The binder covers a patch of the bacterial translation initiation factor Sui1 made up of one face of a helix, the extended stretch that follows it toward the C terminus, and a neighboring loop and strand. It is an antibody Fv with a heavy chain (HC) and a light chain (LC), numbered sequentially along each chain. Nothing here has been assayed: all structures and effects on binding are model predictions.

Target: MALVYSTDGGRMCPQCRQPQPSCRCAETARQAVRGDGNVRVSRERAGRGGKTVTLVRGLALDETALAALGKRLRSACGAGGALKDGVLEIQGDHVERVLELLAREGHSARRSGG

Starting Fv: VH: QVQLQESGAEVMKPGASVKISCKATGYTFTNNDMEWVKQRPGHGLEWIGEIDPKEGDTYYNEKFKGKATFTADTSSNTAYMQLSSLTSEDSAVYYCARKRRFIDYWGQGTTLTVSS VL: DIELTQSPATLSVTPGDSVSLSCRASQSVYRLLHWYQQKSHESPRLLIKYATTLESGIPSRFSGSGSGTDFTLSINSVETEDFGMYFCQQTFSTPWTFGGGTKLEIK

Backbone model:
Amino acid sequence: MALVYSTDGGRMCPQCRQPQPSCRCAETARQAVRGDGNVRVSRERAGRGGKTVTLVRGLALDETALAALGKRLRSACGAGGALKDGVLEIQGDHVERVLELLAREGHSARRSGG
Amino acid sequence: QVQLQESGAEVMKPGASVKISCKATGYTFTNNDMEWVKQRPGHGLEWIGEIDPKEGDTYYNEKFKGKATFTADTSSNTAYMQLSSLTSEDSAVYYCARKRRFIDYWGQGTTLTVSS
Amino acid sequence: DIELTQSPATLSVTPGDSVSLSCRASQSVYRLLHWYQQKSHESPRLLIKYATTLESGIPSRFSGSGSGTDFTLSINSVETEDFGMYFCQQTFSTPWTFGGGTKLEIK
Repeated sequence: MALVYSTDGGRMCPQCRQPQPSCRCAETARQAVRGDGNVRVSRERAGRGGKTVTLVRGLALDETALAALGKRLRSACGAGGALKDGVLEIQGDHVERVLELLAREGHSARRSGG
Repeated sequence: QVQLQESGAEVMKPGASVKISCKATGYTFTNNDMEWVKQRPGHGLEWIGEIDPKEGDTYYNEKFKGKATFTADTSSNTAYMQLSSLTSEDSAVYYCARKRRFIDYWGQGTTLTVSS
Repeated sequence: DIELTQSPATLSVTPGDSVSLSCRASQSVYRLLHWYQQKSHESPRLLIKYATTLESGIPSRFSGSGSGTDFTLSINSVETEDFGMYFCQQTFSTPWTFGGGTKLEIK
């Protein structure tokens, strides 16, 4: 089952005025705002403090779905973070945990930063 | 409508190098990783690695590091794999394949024969 | 590396039989397991993605089940065009590995 982070069902879409099952706005926004669906997870040092962050790039999700996934990942890791320019940040070194959590959500991902 | 067209069969001598091409049509070349897969009787399908044509980022199966080199030319929508220092073990069919989250389209395969 | 073990290696059947092909992963790959068919002299073709989702254009006699480490591809009432090789592949952890395959052949 592919994961689809879509709008609420049963009502007309306020953007395109189509019934929710016929609405393509989420698919269009996915194309317009972010990655190709080939998800990469990296460990990087944040700023001048040198603290480690875990970054997730390439998710083919709209901003709302990305924000929701980011909250779930940060909560599961017990860490803070952010969503910036389509990239999810999780404070700390959580690459292995994040790969597992993404797999539970149906996202195939690989490590990057090599 | 997606099509991956690989270069034709090659017969090579041991020690040589070969470059296999994979031309993509019917989709936006930079939106997907390009996978390379080797197939020999008795060894099934072996993942060689992948290239992200947008970033040029490559990832190789450790077994093939030093053997295979990937490049991509976004102006011609063509991915390439070079195999170096050929031996008889490199005789196989080589596929390029498109992957977004899973491989959904395969090239027709390039048969490489390495013989003395 | 994650090993995928397919069984049986060869399955000989008569058209009309129903069959199940097994793929076992050396560690959990969650639902990130895909099935491919390869007929003689052809490239592989995607059948099932994410363990259970049938690819568009694939006949409904094909189905997939399982998660974690144990996966099954089922073919209800095998047809003559179904003979060939079947491979599973995982996309949880690099290198992306394939199973050794199951050959489905006519009895």

Each mutant is made from, and compared with, the best design so far, called the reference. Residues marked HC or LC belong to the binder.

HC Arg101→Gly with LC Thr91→Asp is computed to be neutral, and neither swap is kept. In CDR-H3, the arginine only grazes the target, while glycine forms backbone hydrogen bonds with target Gly37 and Asn38. In CDR-L3, aspartate keeps threonine's hydrogen bonds to target Ser108 and adds packing. LC Thr94 loses contact with target Arg110, which may offset these gains.

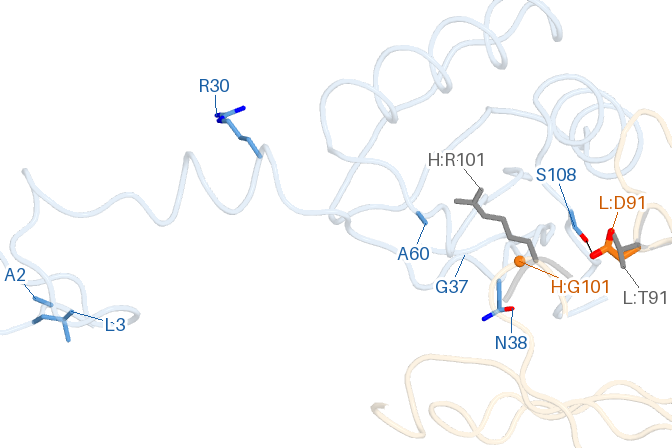
HC Arg101→Gly and LC Thr91→Asp with target Gly37, Asn38 and Ser108; old side chains are gray, new ones orange and target residues blue. Each close-up shows one of several predicted models, with close polar atoms joined by dashes; the text counts only contacts that most of the models share.

HC Asn32→Pro is superior by the score and becomes the reference. Both residues merely brush target Asn38, so direct contact does not explain the gain. Proline may stiffen CDR-H1. Elsewhere, HC Asp57 gains a hydrogen bond to the backbone of target Gly113, and LC Leu32 stops packing on target Ser108.

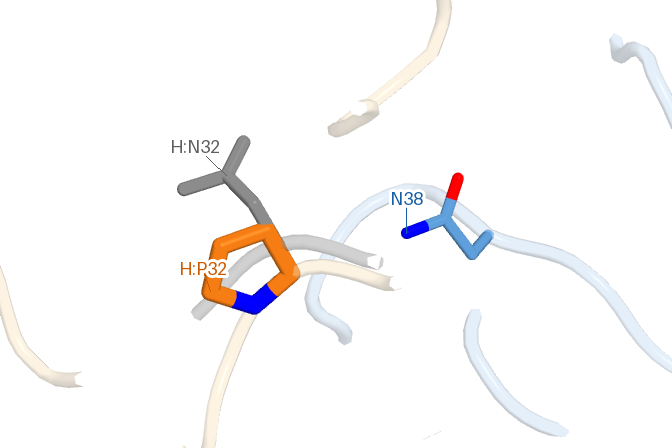
HC Asn32→Pro beside target Asn38.

Pairing HC Tyr59→Trp with LC Tyr30→Leu is computed to be strongly unfavorable. In the reference, HC Tyr59 in CDR-H2 lies against target Arg110 and Gly114, and LC Tyr30 in CDR-L1 against target Arg104. The mutant cannot be placed reliably on the target. Either the bulkier indole or the loss of the LC ring could be responsible.

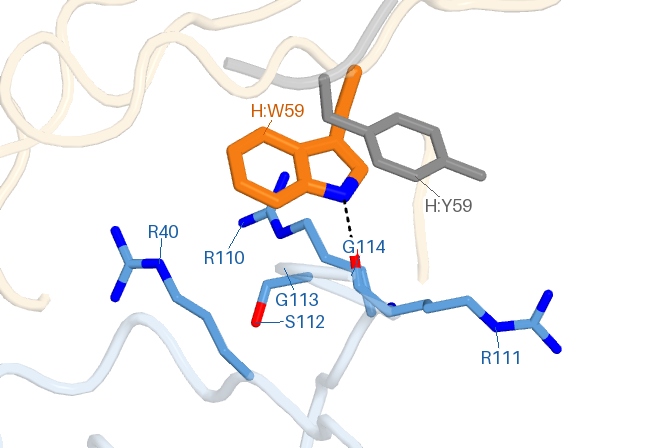
HC Tyr59→Trp with target Arg40, Arg110 and Gly114.

LC Thr94→Asp is far inferior by the score. This CDR-L3 threonine packs against target Arg110, and with aspartate the binding mode becomes uncertain. An acid near an arginine looks attractive, but HC Glu50 and HC Asp57 already pair with that charge, so a third may crowd them.

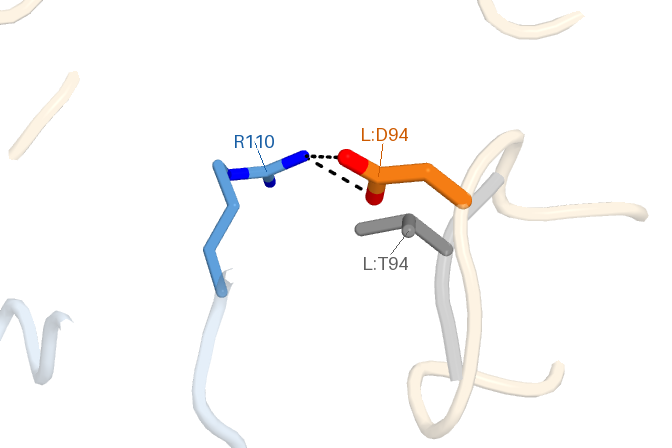
LC Thr94→Asp beside target Arg110.

LC Pro95→Val is computed to be highly unfavorable, leaving no dependable model of the complex. The proline has no lasting target contact to lose. It probably shapes CDR-L3, positioning LC Thr94 and LC Trp96 against target Arg110.

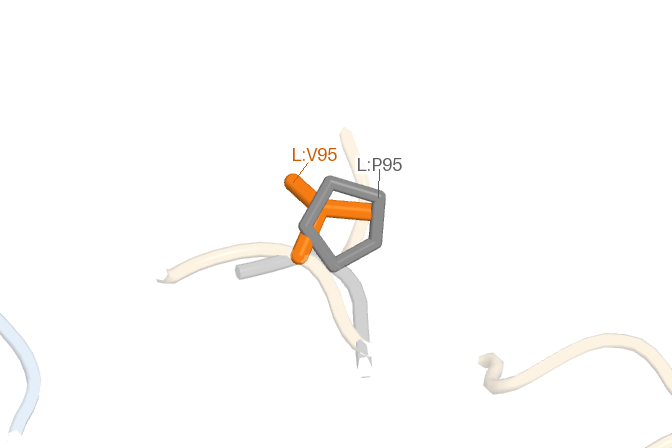
LC Pro95→Val overlaid on the reference pose, with no target residue close enough to draw.

The mutant with HC Pro32→Asp and LC Tyr30→Gln is far inferior by the score and has no well-defined placement. It gives up both the recently added proline and the ring resting on target Arg104. This second replacement of LC Tyr30 suggests that the ring matters, though neither mutant tests it alone.

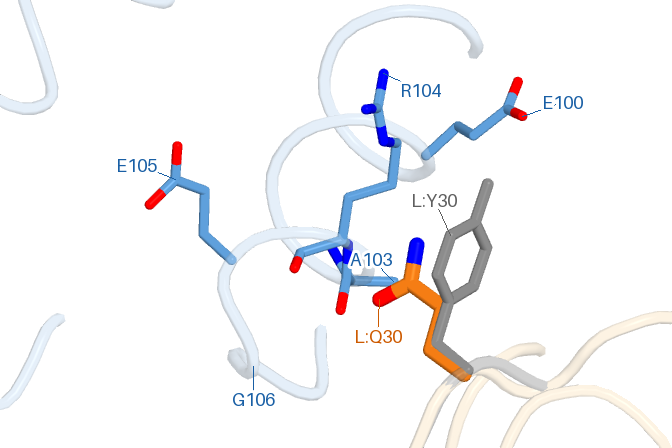
LC Tyr30→Gln overlaid on the reference pose, with target Glu100, Ala103 and Arg104.

LC Leu32→Lys is computed to be strongly unfavorable. The CDR-L1 leucine sits on target Ala103 and Gly106 at the end of the helix, and the mutant yields no trustworthy complex. That small, uncharged surface probably offers lysine nothing to compensate for burying its charge.

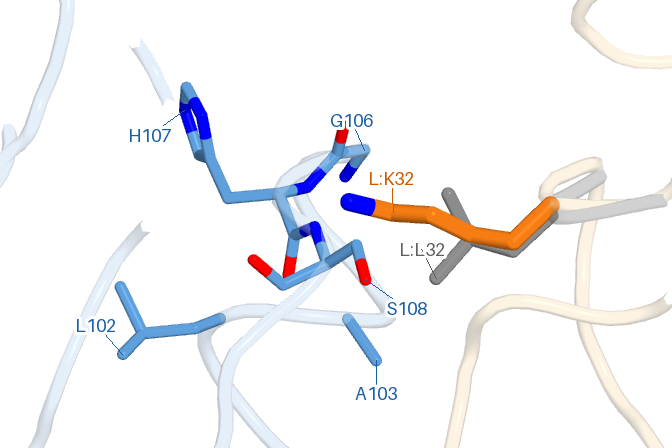
LC Leu32→Lys overlaid on the reference pose, with target Ala103, Gly106 and His107.

With LC Phe92→Tyr the score is essentially unchanged, and the reference stays. Either ring at this CDR-L3 position packs on target Ala103, and the added hydroxyl finds no target partner. LC Tyr30 gains contact with the same alanine, while HC Asp57 loses its bond to target Gly113.

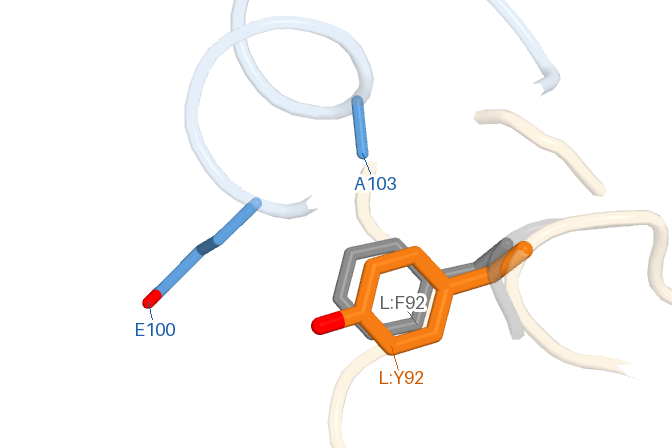
LC Phe92→Tyr with target Glu100 and Ala103.

LC Thr91→Asn plus LC Trp96→Tyr is inferior by the score. Asparagine adds a hydrogen bond to target Ser108, and CDR-L1 packs more widely, but tyrosine only skims target Arg110 where tryptophan packed against it. A broad indole suits arginine's flat guanidinium group, so its loss is a plausible cause, although the swaps are not separated.

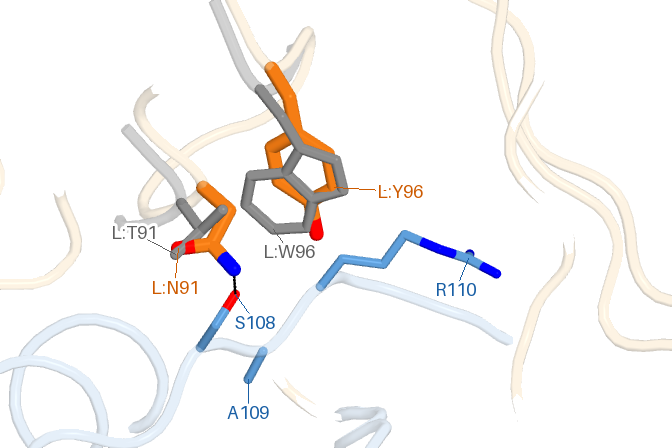
LC Trp96→Tyr and LC Thr91→Asn with target Ser108, Ala109 and Arg110.

Together, HC Asp57→Ser and LC Leu32→Ile are computed to be very unfavorable, and the model cannot settle on a binding mode. Serine cannot replace the CDR-H2 aspartate's salt bridge to target Arg110. Isoleucine branches closer to the backbone than leucine and may fit target Ala103 and Gly106 poorly. Either swap could be the cause.

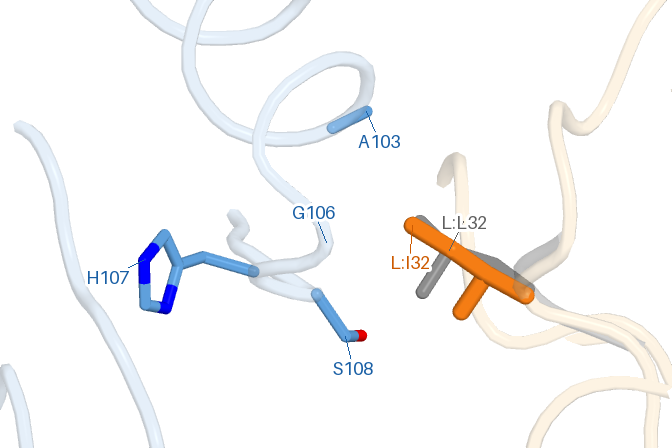
LC Leu32→Ile overlaid on the reference pose, with target Ala103, Gly106 and Ser108.

HC Asn31→Tyr is computed to be unfavorable. The CDR-H1 asparagine makes glancing contact with target Asp36 and Asn38, whereas tyrosine packs on that aspartate. The extra contact does not help, perhaps because the ring shields a carboxylate from water.

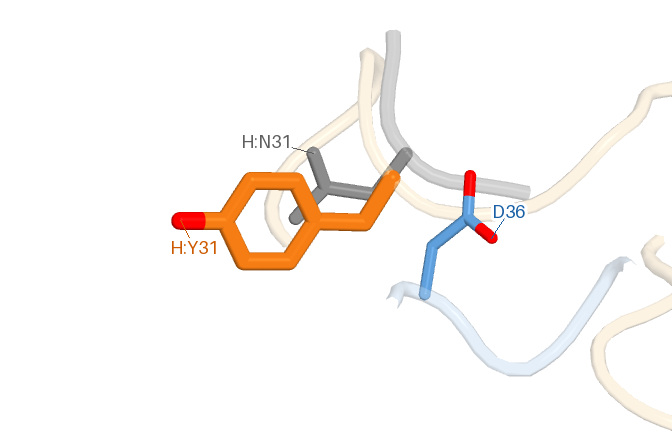
HC Asn31→Tyr beside target Asp36.

By the score, HC Asp57→Gly is far inferior. The salt bridge to target Arg110 and the hydrogen bond to target Gly113 both disappear, and the Fv shifts. HC Asp33 and HC Lys99 lose contacts with target Asn38, and LC Trp96 comes off target Arg110. This single swap suggests that the acid helps anchor the whole interface.

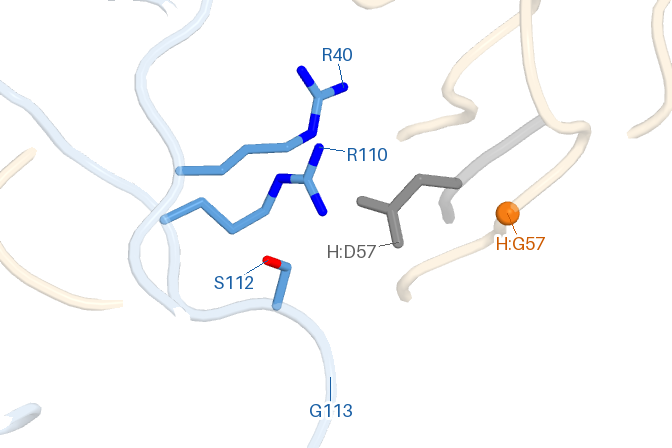
HC Asp57→Gly with target Arg40, Arg110 and Gly113.

HC Asp57→Glu combined with LC Thr91→Asp is computed to be favorable, and both swaps enter the reference. The longer glutamate gives up the bond to target Gly113 but bridges target Arg40 as well as Arg110. HC Glu50 also picks up target Arg40, while HC Asp52 releases it. LC Asp91 adds a hydrogen bond and packing at target Ser108, which HC Lys99 now bonds to as well. Neither swap is tested alone, so the credit cannot be divided.

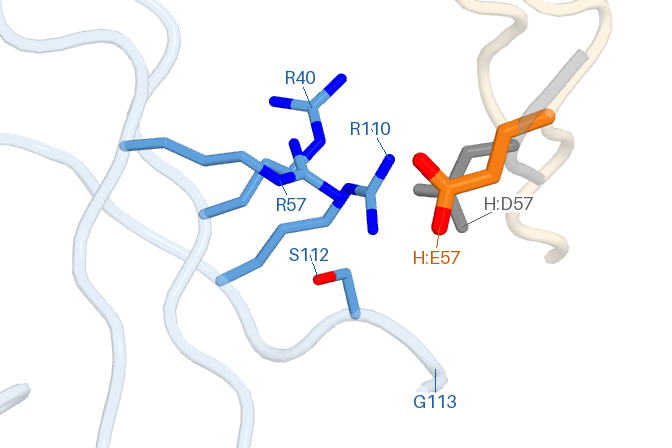
HC Asp57→Glu with target Arg40, Arg110 and Gly113.

LC Phe92→Lys is far superior by the score and is carried forward. Like phenylalanine, lysine packs on target Ala103, but it also forms a salt bridge with target Glu100, one helical turn away. Since tyrosine made no difference here, the charge pair is the likely source of the gain.

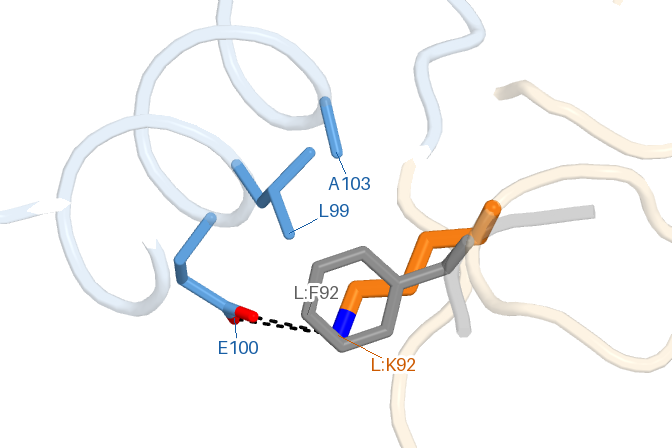
LC Phe92→Lys with target Leu99, Glu100 and Ala103.

The combination of HC Asp33→Leu and LC Lys92→Leu is computed to be strongly unfavorable. HC Leu33 in CDR-H1 still packs on target Asn38 but cannot pair with target Arg40. LC Leu92 loses the bridge to target Glu100 and hardly reaches target Ala103. The Fv moves, HC Glu57 loses both its salt bridges, and like charges approach each other. Removing two charge pairs at once leaves the cost of each unknown.

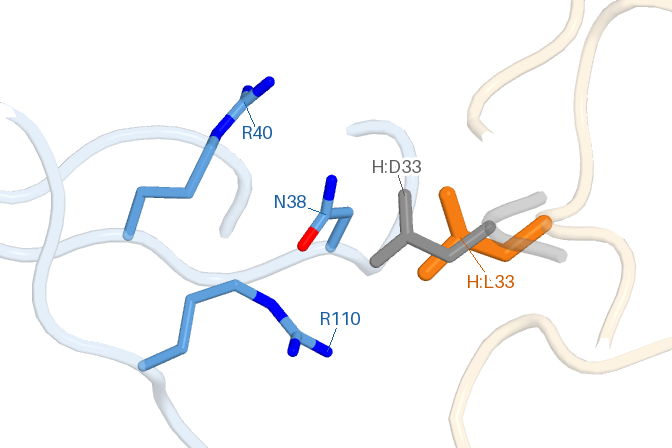
HC Asp33→Leu with target Asn38, Arg40 and Arg110.

HC Asn31→Asp is level with the reference by the score and is not retained. Either side chain only brushes target Asp36 and Asn38, apparently too loosely for the added negative charge to matter.

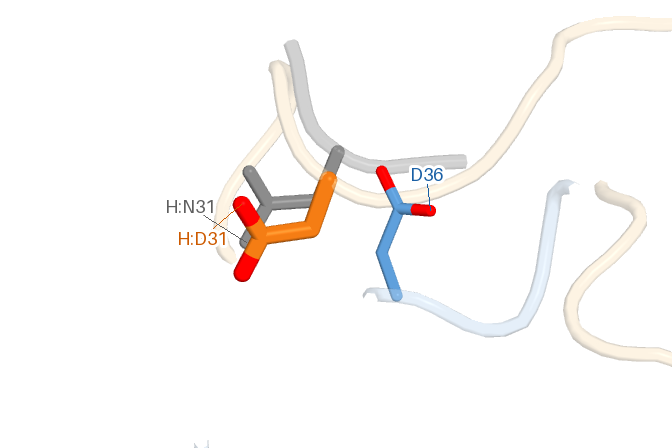
HC Asn31→Asp beside target Asp36.

HC Arg101→Tyr is inferior by the score. Arginine packs on target Gly37, and tyrosine extends that contact to target Ala60, so the contacts do not explain the decline. A rigid ring may suit this loop surface less well than a flexible side chain.

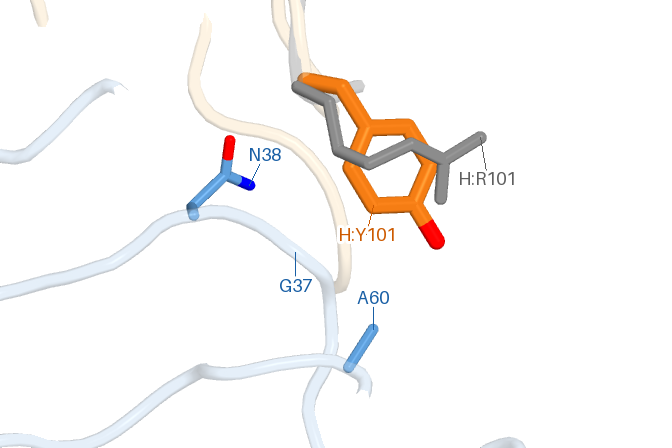
HC Arg101→Tyr with target Gly37, Asn38 and Ala60.

The best design carries HC Asn32→Pro, HC Asp57→Glu, LC Thr91→Asp and LC Phe92→Lys. It is far superior to the start by the score, and its interface is predicted with confidence.

Final Fv: VH: QVQLQESGAEVMKPGASVKISCKATGYTFTNPDMEWVKQRPGHGLEWIGEIDPKEGETYYNEKFKGKATFTADTSSNTAYMQLSSLTSEDSAVYYCARKRRFIDYWGQGTTLTVSS VL: DIELTQSPATLSVTPGDSVSLSCRASQSVYRLLHWYQQKSHESPRLLIKYATTLESGIPSRFSGSGSGTDFTLSINSVETEDFGMYFCQQDKSTPWTFGGGTKLEIK

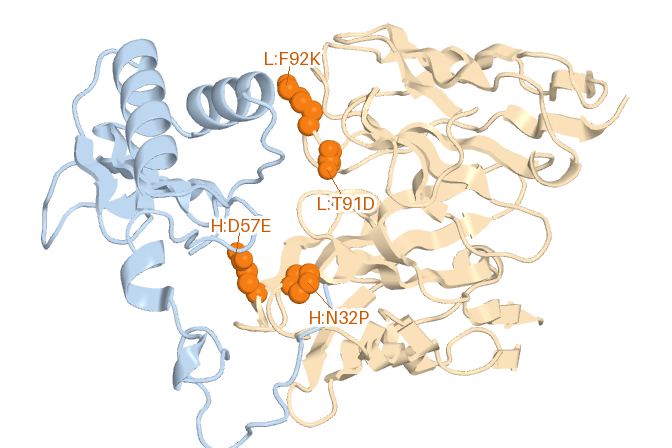
The whole final complex, with the target pale blue, the binder pale orange and side chains that differ from the start as orange spheres.

The predictions favor a binder that meets this target's charges at both ends of the patch. Target Arg40 and Arg110 call for acids, supplied by HC Asp33, HC Glu50 and HC Glu57, with HC Tyr59, LC Thr94 and LC Trp96 packing around Arg110. On the helix, target Glu100 favors a long, positive side chain at LC position 92 that can also lie across target Ala103.

The rest of the helix is covered by the ring of LC Tyr30 and the nonpolar LC Leu32, while target Ser108 takes hydrogen bonds from LC Asp91 and HC Lys99. Prolines at HC 32 and LC 95 are favored, probably for loop shape.

The predictions argue against removing the acid at HC 57, putting lysine at LC 32 or aspartate at LC 94, and placing tyrosine at HC 31 or HC 101, where added contact comes with poorer predicted binding.